The target is an Lrp/AsnC family transcriptional regulator from Mangrovicoccus.

Target sequence: MQTDDTDRRLLRQLQAAPDLAIAELADRANVSAATARRRLERMRAAGLLRGPRAVIDWEALGYRVEVSLRIAIDKTVPGAFDLFLDEARKIPEVTEIQTFLGRVDLRLSVRARDMADYQRLYRDRILALPHMADIEALVRVATVFERESLPL

Starting minibinder sequence: MSKIFEEILEAFLEGTSVVYPEEELDEIFDALIEAIKYLEEEYEEPVLEIRMIKRKNGKIELDLKLLNPKKR

The predicted pose of the binder on its target:
């Protein structure tokens, strides 16, 4: 799908204020409401505009463990890479999968509530993934501590 | 207090490495959980990095760091 300046103006306004009514969005983008609606509908139908999406502070909701898993795949097994990916995509706590060339074949981003939660995930789901050679996990644990008092 | 806990806690404080057999995976996690709790009580807003490497040779390597420590 090709976009023009009008499409881009609408997207900029929507990105800055995604909850605006269509009339206000259109006004800020210097187009009619009818034009804005038609252009947005076209962009949604084409898959260019896939929102809105909530941006959530998962750490504040108790997801305190962030893990970057770096995994080498057993290259002696035909199709191992695709079999691994198929299974890894099924794990809800895996939020991103990246692929590489070299010693590290891929990286998974993982979120867990705490280390006990990560332990269950690691044992039950990660170690069950097929055709792994080495697993390297970089685990970052952030302490959620909120203090309302400041020196006055 | 397990020996693994004491070794892991010390490794966090020194920013060093420890190695265990993979058969001790559950004990390693138990020790990590206890060490994290201890460090959260002793430090303000500690940031902990744990690098855990499970190798084919049956060993688990841990590189442990306590970042930006500010003692309570």
């Amino acid at each position: 799908m090709q976009t023009d300046d009008t499409d881009r103006r609408l997207l900029r306004q929507l990105q800055a204020a995604p909850d605006l009514a269509i009339a206000e969005l259109a006004d800020r983008a210097n187009v009619s409401a009818a034009t804005a609606r038609r252009r947005l509908e076209r962009m949604r139908a084409a898959g260019l505009l896939r929102g809105p999406r909530a941006v959530i502070d998962w750490e504040a909701l108790g997801y305190r463990v962030e893990v970057s898993l770096r995994i080498a795949i057993d290259k002696t097994v035909p199709g191992a890479f695709d079999l691994f990916l198929d299974e890894a995509r099924k794990i809800p706590e895996v939020t991103e999968i990246q692929t590489f060339l070299g010693r590290v074949d891929l990286r998974l981003s993982v979120r867990a509530r705490d280390m006990a939660d990560y332990q269950r995930l690691y044992r039950d789901r990660i170690l069950a993934l097929p055709h792994m050679a080495d697993i390297e996990a970089l685990v970052r644990v952030a302490t959620v501590f909120e203090r309302e008092s400041l020196p006055l | 207090m397990s020996k693994i806990f004491e070794e892991i806690l010390e490794a966090f404080l020194e920013g060093t490495s420890v190695v265990y057999p993979e058969e001790e995976l559950d004990e390693i996690f138990d020790a990590l959980i206890e060490a994290i709790k201890y460090l959260e009580e002793e430090y303000e807003e500690p940031v902990l990095e744990i690098r855990m490497i499970k190798r084919k040779n049956g060993k688990i390597e841990l590189d442990l760091k306590l970042l930006n420590p500010k003692k309570r």

All structures and changes in binding described here came from computational prediction, and none was measured in the lab.

## Mutant 1: p.Leu48Phe

With p.Leu48Phe, predicted binding was improved. Leu48, in the binder's second strand, had paired with target Val141 through backbone hydrogen bonding. Phe48 kept that pairing and also packed against the valine. A hydrophobic side chain plausibly suited this nonpolar neighbour, although the new packing need not have been the whole reason for the gain. This mutant became the parent sequence.

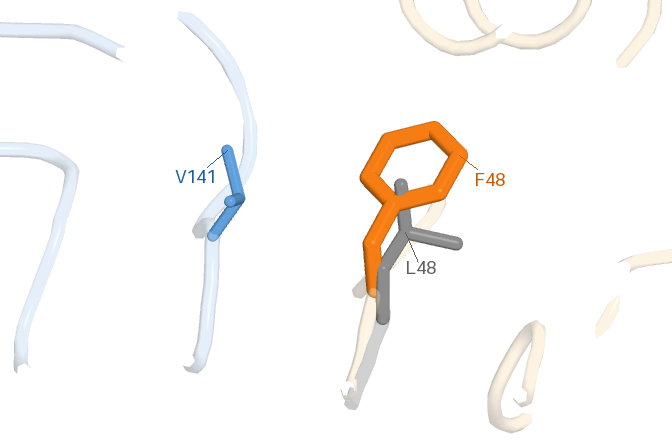
The p.Leu48Phe substitution beside target Val141, with the old side chain in gray, the new one in orange and the target in blue. The close-ups each come from a single predicted structure, whose polar contacts are dashed; the text goes by what most predictions agree on, which may be fewer bonds.

## Mutant 2: p.Ala11Gly

The predicted effect of p.Ala11Gly was positive. Neither residue at this position in the binder's first helix made a steady contact with the target. Elsewhere, binder Glu40 gained a hydrogen bond to target Thr143, and binder Arg55 a salt bridge with target Asp134. Any benefit was presumably indirect, and the contacts did not show how it arose. Gly11 joined Phe48 in the parent sequence.

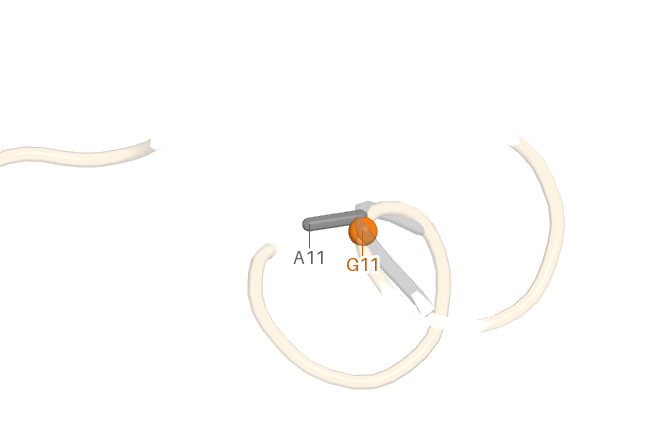
The p.Ala11Gly substitution, with no target residue near enough to be drawn.

## Mutant 3: p.Ile53Phe

Introducing p.Ile53Phe reduced predicted binding. Both side chains packed against target Glu136 from the binder's second strand. However, the neighbouring binder loop lost its Arg55 salt bridge and Lys56 backbone hydrogen bond to target Asp134, and the bond from binder Glu40 to target Thr143 also disappeared. The bulkier ring may have unsettled the end of the strand. Ile53 stayed.

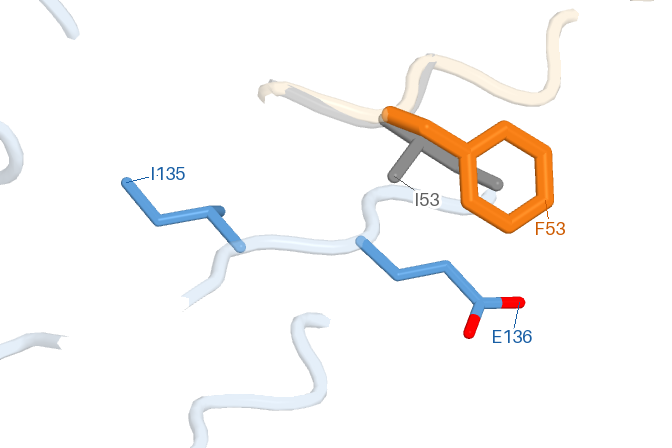
The p.Ile53Phe substitution near target Ile135 and Glu136.

## Mutant 4: p.Arg51Lys

Predicted binding was essentially unchanged by p.Arg51Lys. Arg51, also in the binder's second strand, had formed a salt bridge with target Glu136. Lysine preserved the positive charge and the bridge while packing against the same glutamate, and binder Glu40 gained packing on target Thr143. The two basic residues seemed interchangeable here, and the parent sequence kept arginine.

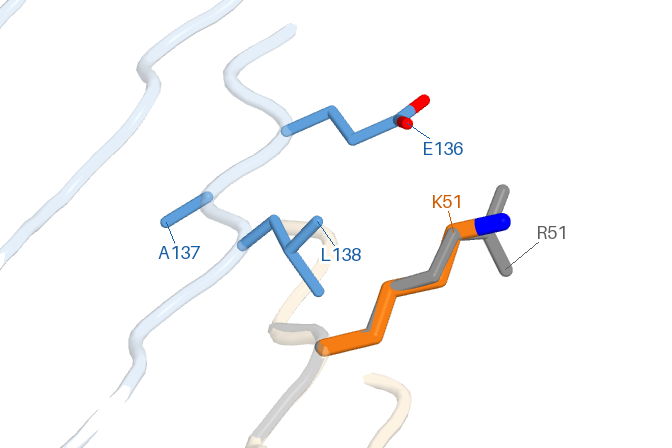
The p.Arg51Lys substitution with target Glu136, Ala137 and Leu138.

## Mutant 5: p.Pro46Met

The p.Pro46Met substitution had no appreciable predicted effect. Pro46, in the loop before the binder's second strand, had made a backbone hydrogen bond to target Thr143, whereas Met46 only grazed target Val141 and Ala142. Binder Glu40 also lost its bond to Thr143, suggesting that hydrogen bonds to this threonine contributed little. Proline was retained.

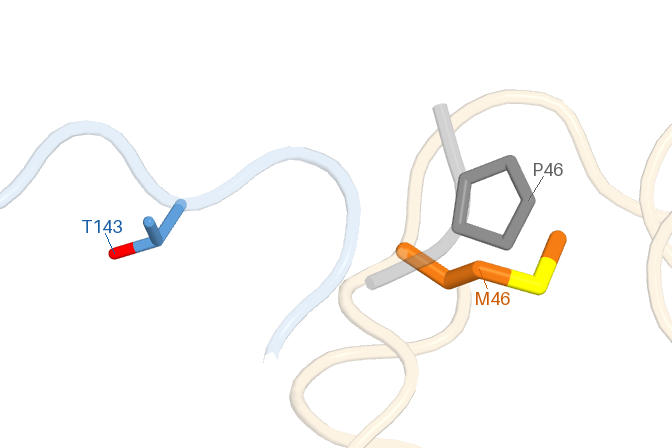
The p.Pro46Met substitution next to target Thr143.

## Mutant 6: p.Asp30Glu

For p.Asp30Glu, predicted binding stayed about the same. Asp30, in the binder's second helix, had only brushed target Gln119, and the longer glutamate found no steady partner. Binder Glu40 again let go of target Thr143. Exchanging one acid for another at the margin of the interface apparently mattered little, and the substitution was not carried forward.

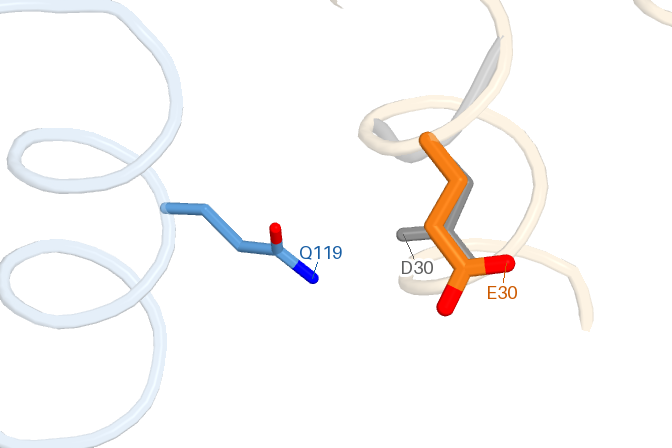
The p.Asp30Glu substitution near target Gln119.

## Mutant 7: p.Phe48Ile

The substitution p.Phe48Ile left predicted binding roughly unchanged. Ile48 kept the backbone pairing with target Val141 but lacked the ring's packing. Binder Ile36 gained packing on target Met115, while binder Ile50 lost its packing on target Met115 and Val139, and binder Glu40 its bond to target Thr143.

An aromatic ring was therefore not required. Isoleucine's branched side chain favors strand conformations, which might have compensated, but the contacts did not explain why it matched phenylalanine when leucine had not. Phe48 remained.

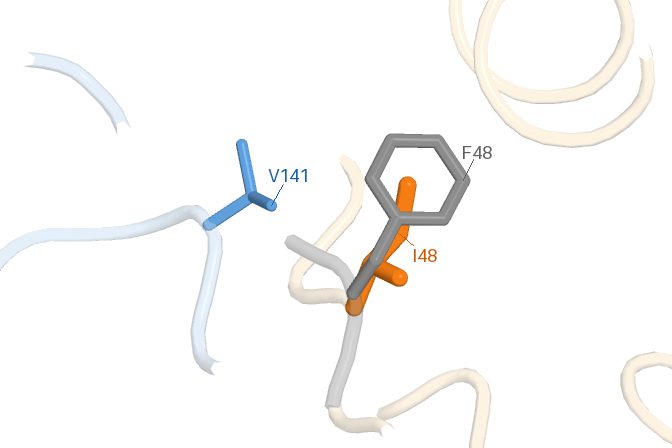
The p.Phe48Ile substitution beside target Val141.

## Mutant 8: p.Ile53Tyr

The predicted effect of p.Ile53Tyr was negative. Like isoleucine, tyrosine packed on target Glu136, and its hydroxyl added no hydrogen bond to the target. Binder Arg55 lost its salt bridge with target Asp134, just as it had with phenylalanine at this position. Both results suggested that an aromatic ring here disturbed the adjoining loop, and the parent sequence kept Ile53.

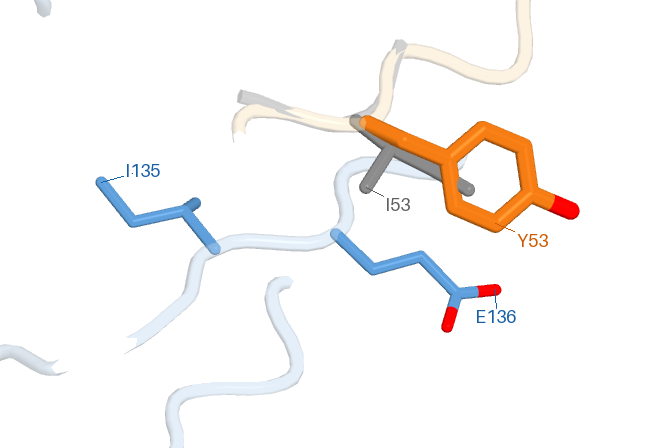
The p.Ile53Tyr substitution near target Ile135 and Glu136.

## Mutant 9: p.Phe29Leu

Predicted binding was sharply reduced by p.Phe29Leu. From the binder's second helix, Phe29 had nestled against Met115, Tyr118, Gln119 and Tyr122 on a target helix. With leucine, the binder could not be placed on the target with confidence, so there were no reliable new contacts to compare. The smaller aliphatic side chain probably could not fill this broad, partly aromatic patch. Phe29 was kept.

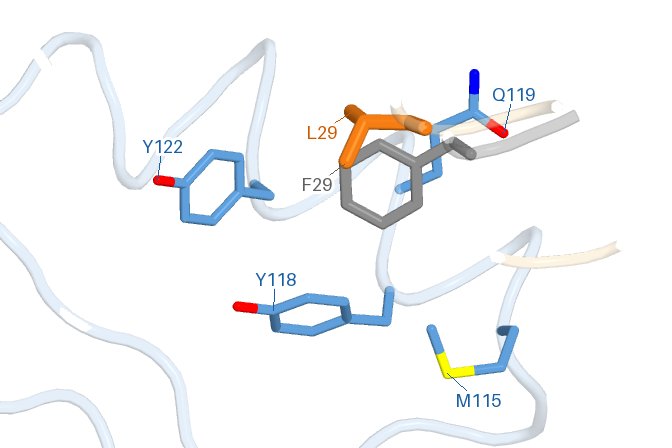
The p.Phe29Leu substitution with target Met115, Tyr118, Gln119 and Tyr122.

## Mutant 10: p.Arg51Tyr

With p.Arg51Tyr, predicted binding was effectively unchanged. Tyrosine replaced the salt bridge to target Glu136 with a hydrogen bond and packed on target Ala137 and Leu138. At target Thr143, binder Glu45 gained packing and a backbone hydrogen bond as binder Glu40 lost its bond. A positive charge thus appeared dispensable at position 51, but the added contacts brought no net gain, and Arg51 stayed.

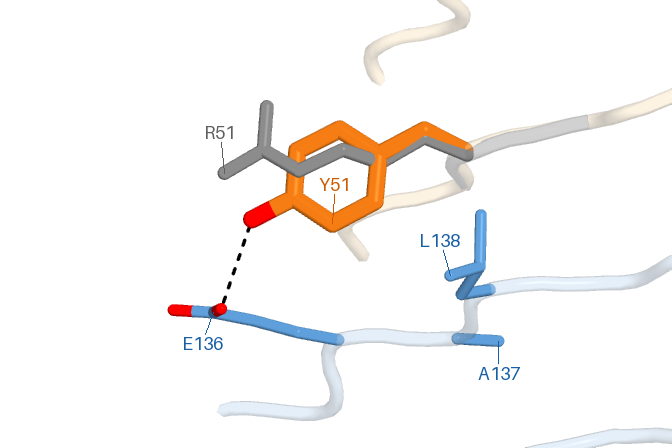
The p.Arg51Tyr substitution with target Glu136, Ala137 and Leu138.

## Mutant 11: p.Phe48Glu

The p.Phe48Glu substitution had a strongly negative predicted effect. Where phenylalanine had paired with and packed on target Val141, glutamate made only glancing contact. The binder's second helix suffered too: Leu32 came away from target Met115, and Glu40 lost both its salt bridge with target Arg64 and its bond to target Thr143. A carboxylate, which is costly to shield from water, probably fitted poorly in these nonpolar surroundings. The mutant was discarded.

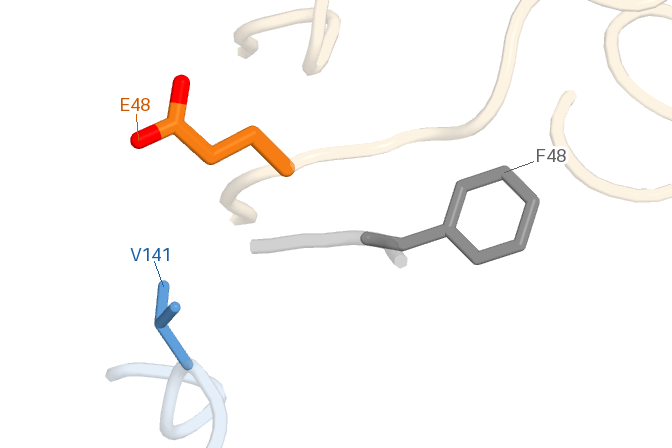
The p.Phe48Glu substitution beside target Val141.

## Mutant 12: p.Ile36Met

Predicted binding was reduced with p.Ile36Met. In the parent sequence, Ile36 of the second helix lay just within reach of target Met115 and Val141, and the longer methionine packed against both. Meanwhile, binder Leu32 lost its packing on Met115, and binder Glu40 its bond to target Thr143. Methionine may have gained its contacts by crowding a neighbour, leaving a poorer fit overall. Ile36 was retained.

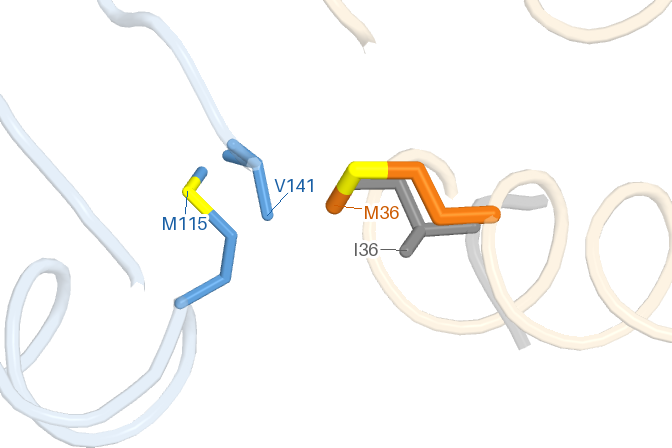
The p.Ile36Met substitution near target Met115 and Val141.

## Mutant 13: p.Arg51His

The predicted effect of p.Arg51His was neutral. In place of arginine's salt bridge, histidine hydrogen-bonded to target Glu136 and packed against it, while binder Glu40 lost its bond to target Thr143. Arginine, lysine, tyrosine and histidine had all offered Glu136 a polar partner, which may be why they fared alike. The parent sequence stayed as it was.

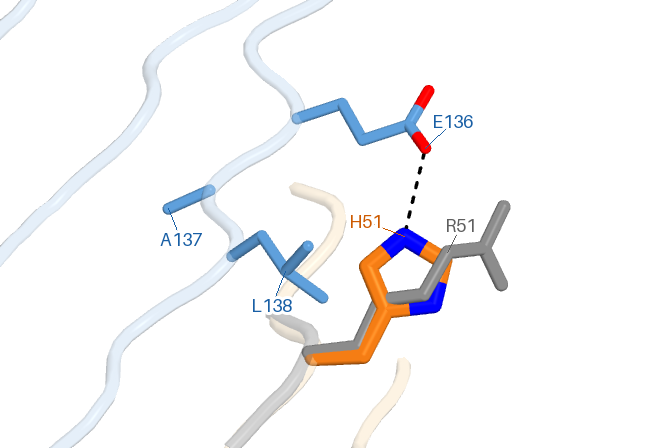
The p.Arg51His substitution with target Glu136, Ala137 and Leu138.

## Mutant 14: p.Phe48Asp

Introducing p.Phe48Asp greatly reduced predicted binding. Aspartate preserved the backbone pairing with target Val141 but not the packing, and binder Arg51 gained packing on target Leu138. As with glutamate, binder Leu32 left target Met115, and binder Glu40 left target Arg64 and Thr143. Since isoleucine had been tolerated without packing on Val141, the negative charge was a likelier cause than the missing ring. Phe48 again remained.

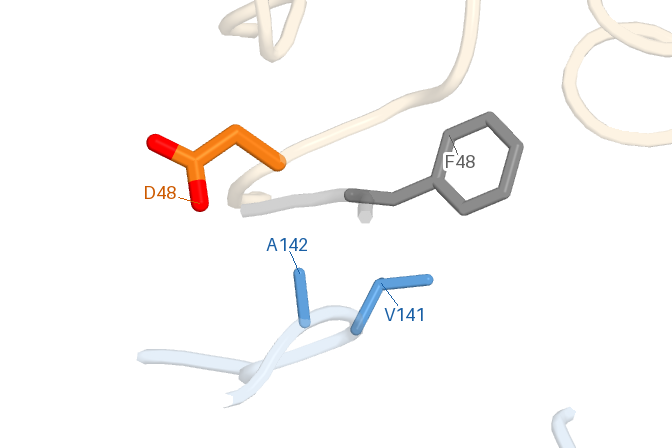
The p.Phe48Asp substitution near target Val141 and Ala142.

## Mutant 15: p.Glu40Leu

For p.Glu40Leu, the predicted effect was negative. Glu40, in the binder's second helix, had reached target loop residues, forming a salt bridge with Arg64 and a hydrogen bond to Thr143. Leucine could make neither and simply packed on the threonine. Because several mutants had shed the Thr143 bond without penalty, the lost charge pairing was the more probable explanation. Glutamate was kept.

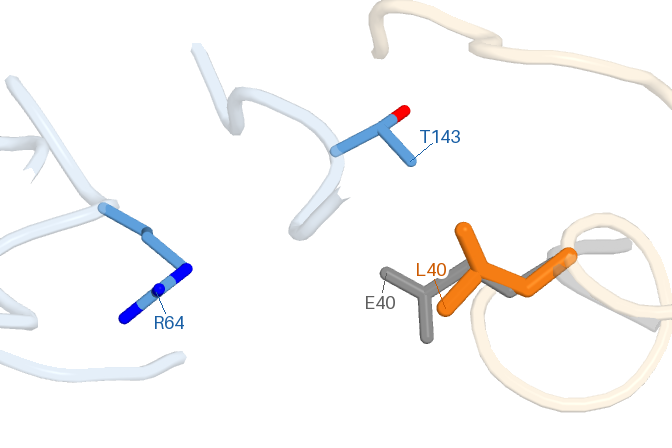
The p.Glu40Leu substitution with target Arg64 and Thr143.

## Mutant 16: p.Met52Ile

The substitution p.Met52Ile reduced predicted binding. Both residues paired with target Ala137 through the backbone of the binder's second strand. With isoleucine, however, binder Ile50 lost its packing on target Val139, binder Lys56 its backbone bond to target Asp134, and binder Glu40 its bond to target Thr143. A shorter side chain that branches close to the backbone may have seated the strand less well. It was not adopted.

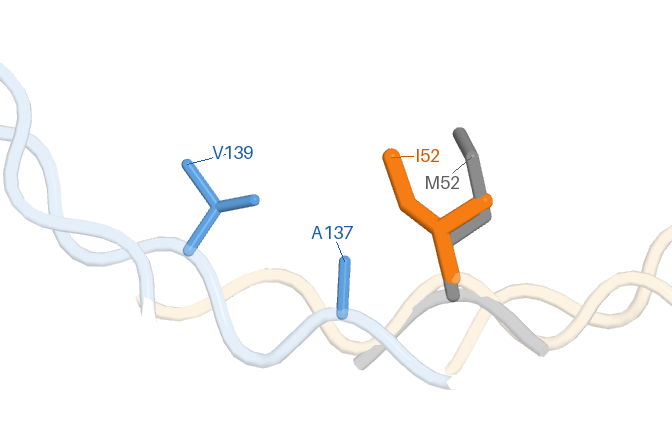
The p.Met52Ile substitution near target Ala137 and Val139.

## Mutant 17: p.Ile33Val

With p.Ile33Val, predicted binding was reduced. Valine still packed on target Met115 and Ala116 from the binder's second helix, and the only contact lost was the apparently expendable bond from binder Glu40 to target Thr143. The contacts therefore did not explain the result, though a side chain one carbon smaller may have covered this hydrophobic surface less fully. Ile33 stayed.

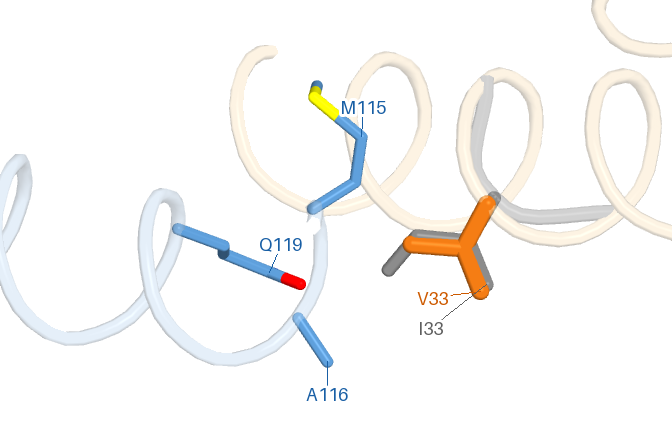
The p.Ile33Val substitution with target Met115, Ala116 and Gln119.

## Mutant 18: p.Met52Trp

Predicted binding was improved by p.Met52Trp. Tryptophan kept methionine's backbone pairing with target Ala137, packed on both Ala137 and target Tyr122, and hydrogen-bonded to the tyrosine. Binder Arg55 gained packing on target Asp134, while binder Glu40, Ile50 and Ile53 lost their contacts with target Thr143, Met115 and Glu136, respectively. The large indole, with its hydrogen-bond donor, probably outweighed those losses by reaching the target helix, which neither methionine nor isoleucine had done. Trp52 was carried forward.

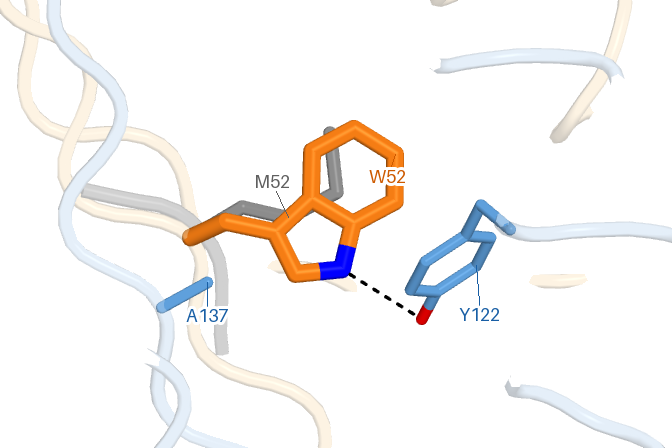
The p.Met52Trp substitution with target Tyr122 and Ala137.

## What the predictions favored

The best design overall carried p.Ala11Gly + p.Leu48Phe + p.Met52Trp. Its interface was modelled with confidence, and its predicted binding was greatly improved over the starting design.

Final sequence: MSKIFEEILEGFLEGTSVVYPEEELDEIFDALIEAIKYLEEEYEEPVFEIRWIKRKNGKIELDLKLLNPKKR

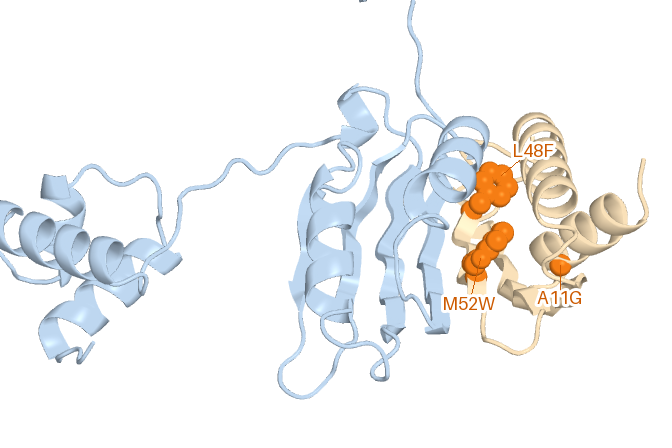
The whole final complex, with the target in pale blue, the binder in pale orange and the side chains that differ from the start as orange spheres.

The predictions favored a binder that laid a strand alongside the target's strand and a helix against its helix. Binder positions 48, 50, 52 and 54 paired through the backbone with target Val141, Val139, Ala137 and Ile135. Position 48 did best with hydrophobic phenylalanine or isoleucine, and position 52 with tryptophan reaching target Tyr122. Position 51 accepted varied polar partners for target Glu136. Away from the interface, Gly11 was favored for unclear reasons.

On the binder's helix, the predictions favored aromatic Phe29 against target Met115, Tyr118, Gln119 and Tyr122, isoleucine at 33 and 36, and an acid at 40 facing target Arg64. Binder Leu25 and Leu32 supplied further hydrophobic packing, and binder Asp26 engaged target Gln119 and Arg123, though none of these was varied.

The changes most strongly disfavored were an acid at binder position 48 and leucine in place of Phe29. The predictions also argued against aromatic rings at 53, isoleucine at 52, valine at 33, methionine at 36 and leucine at 40.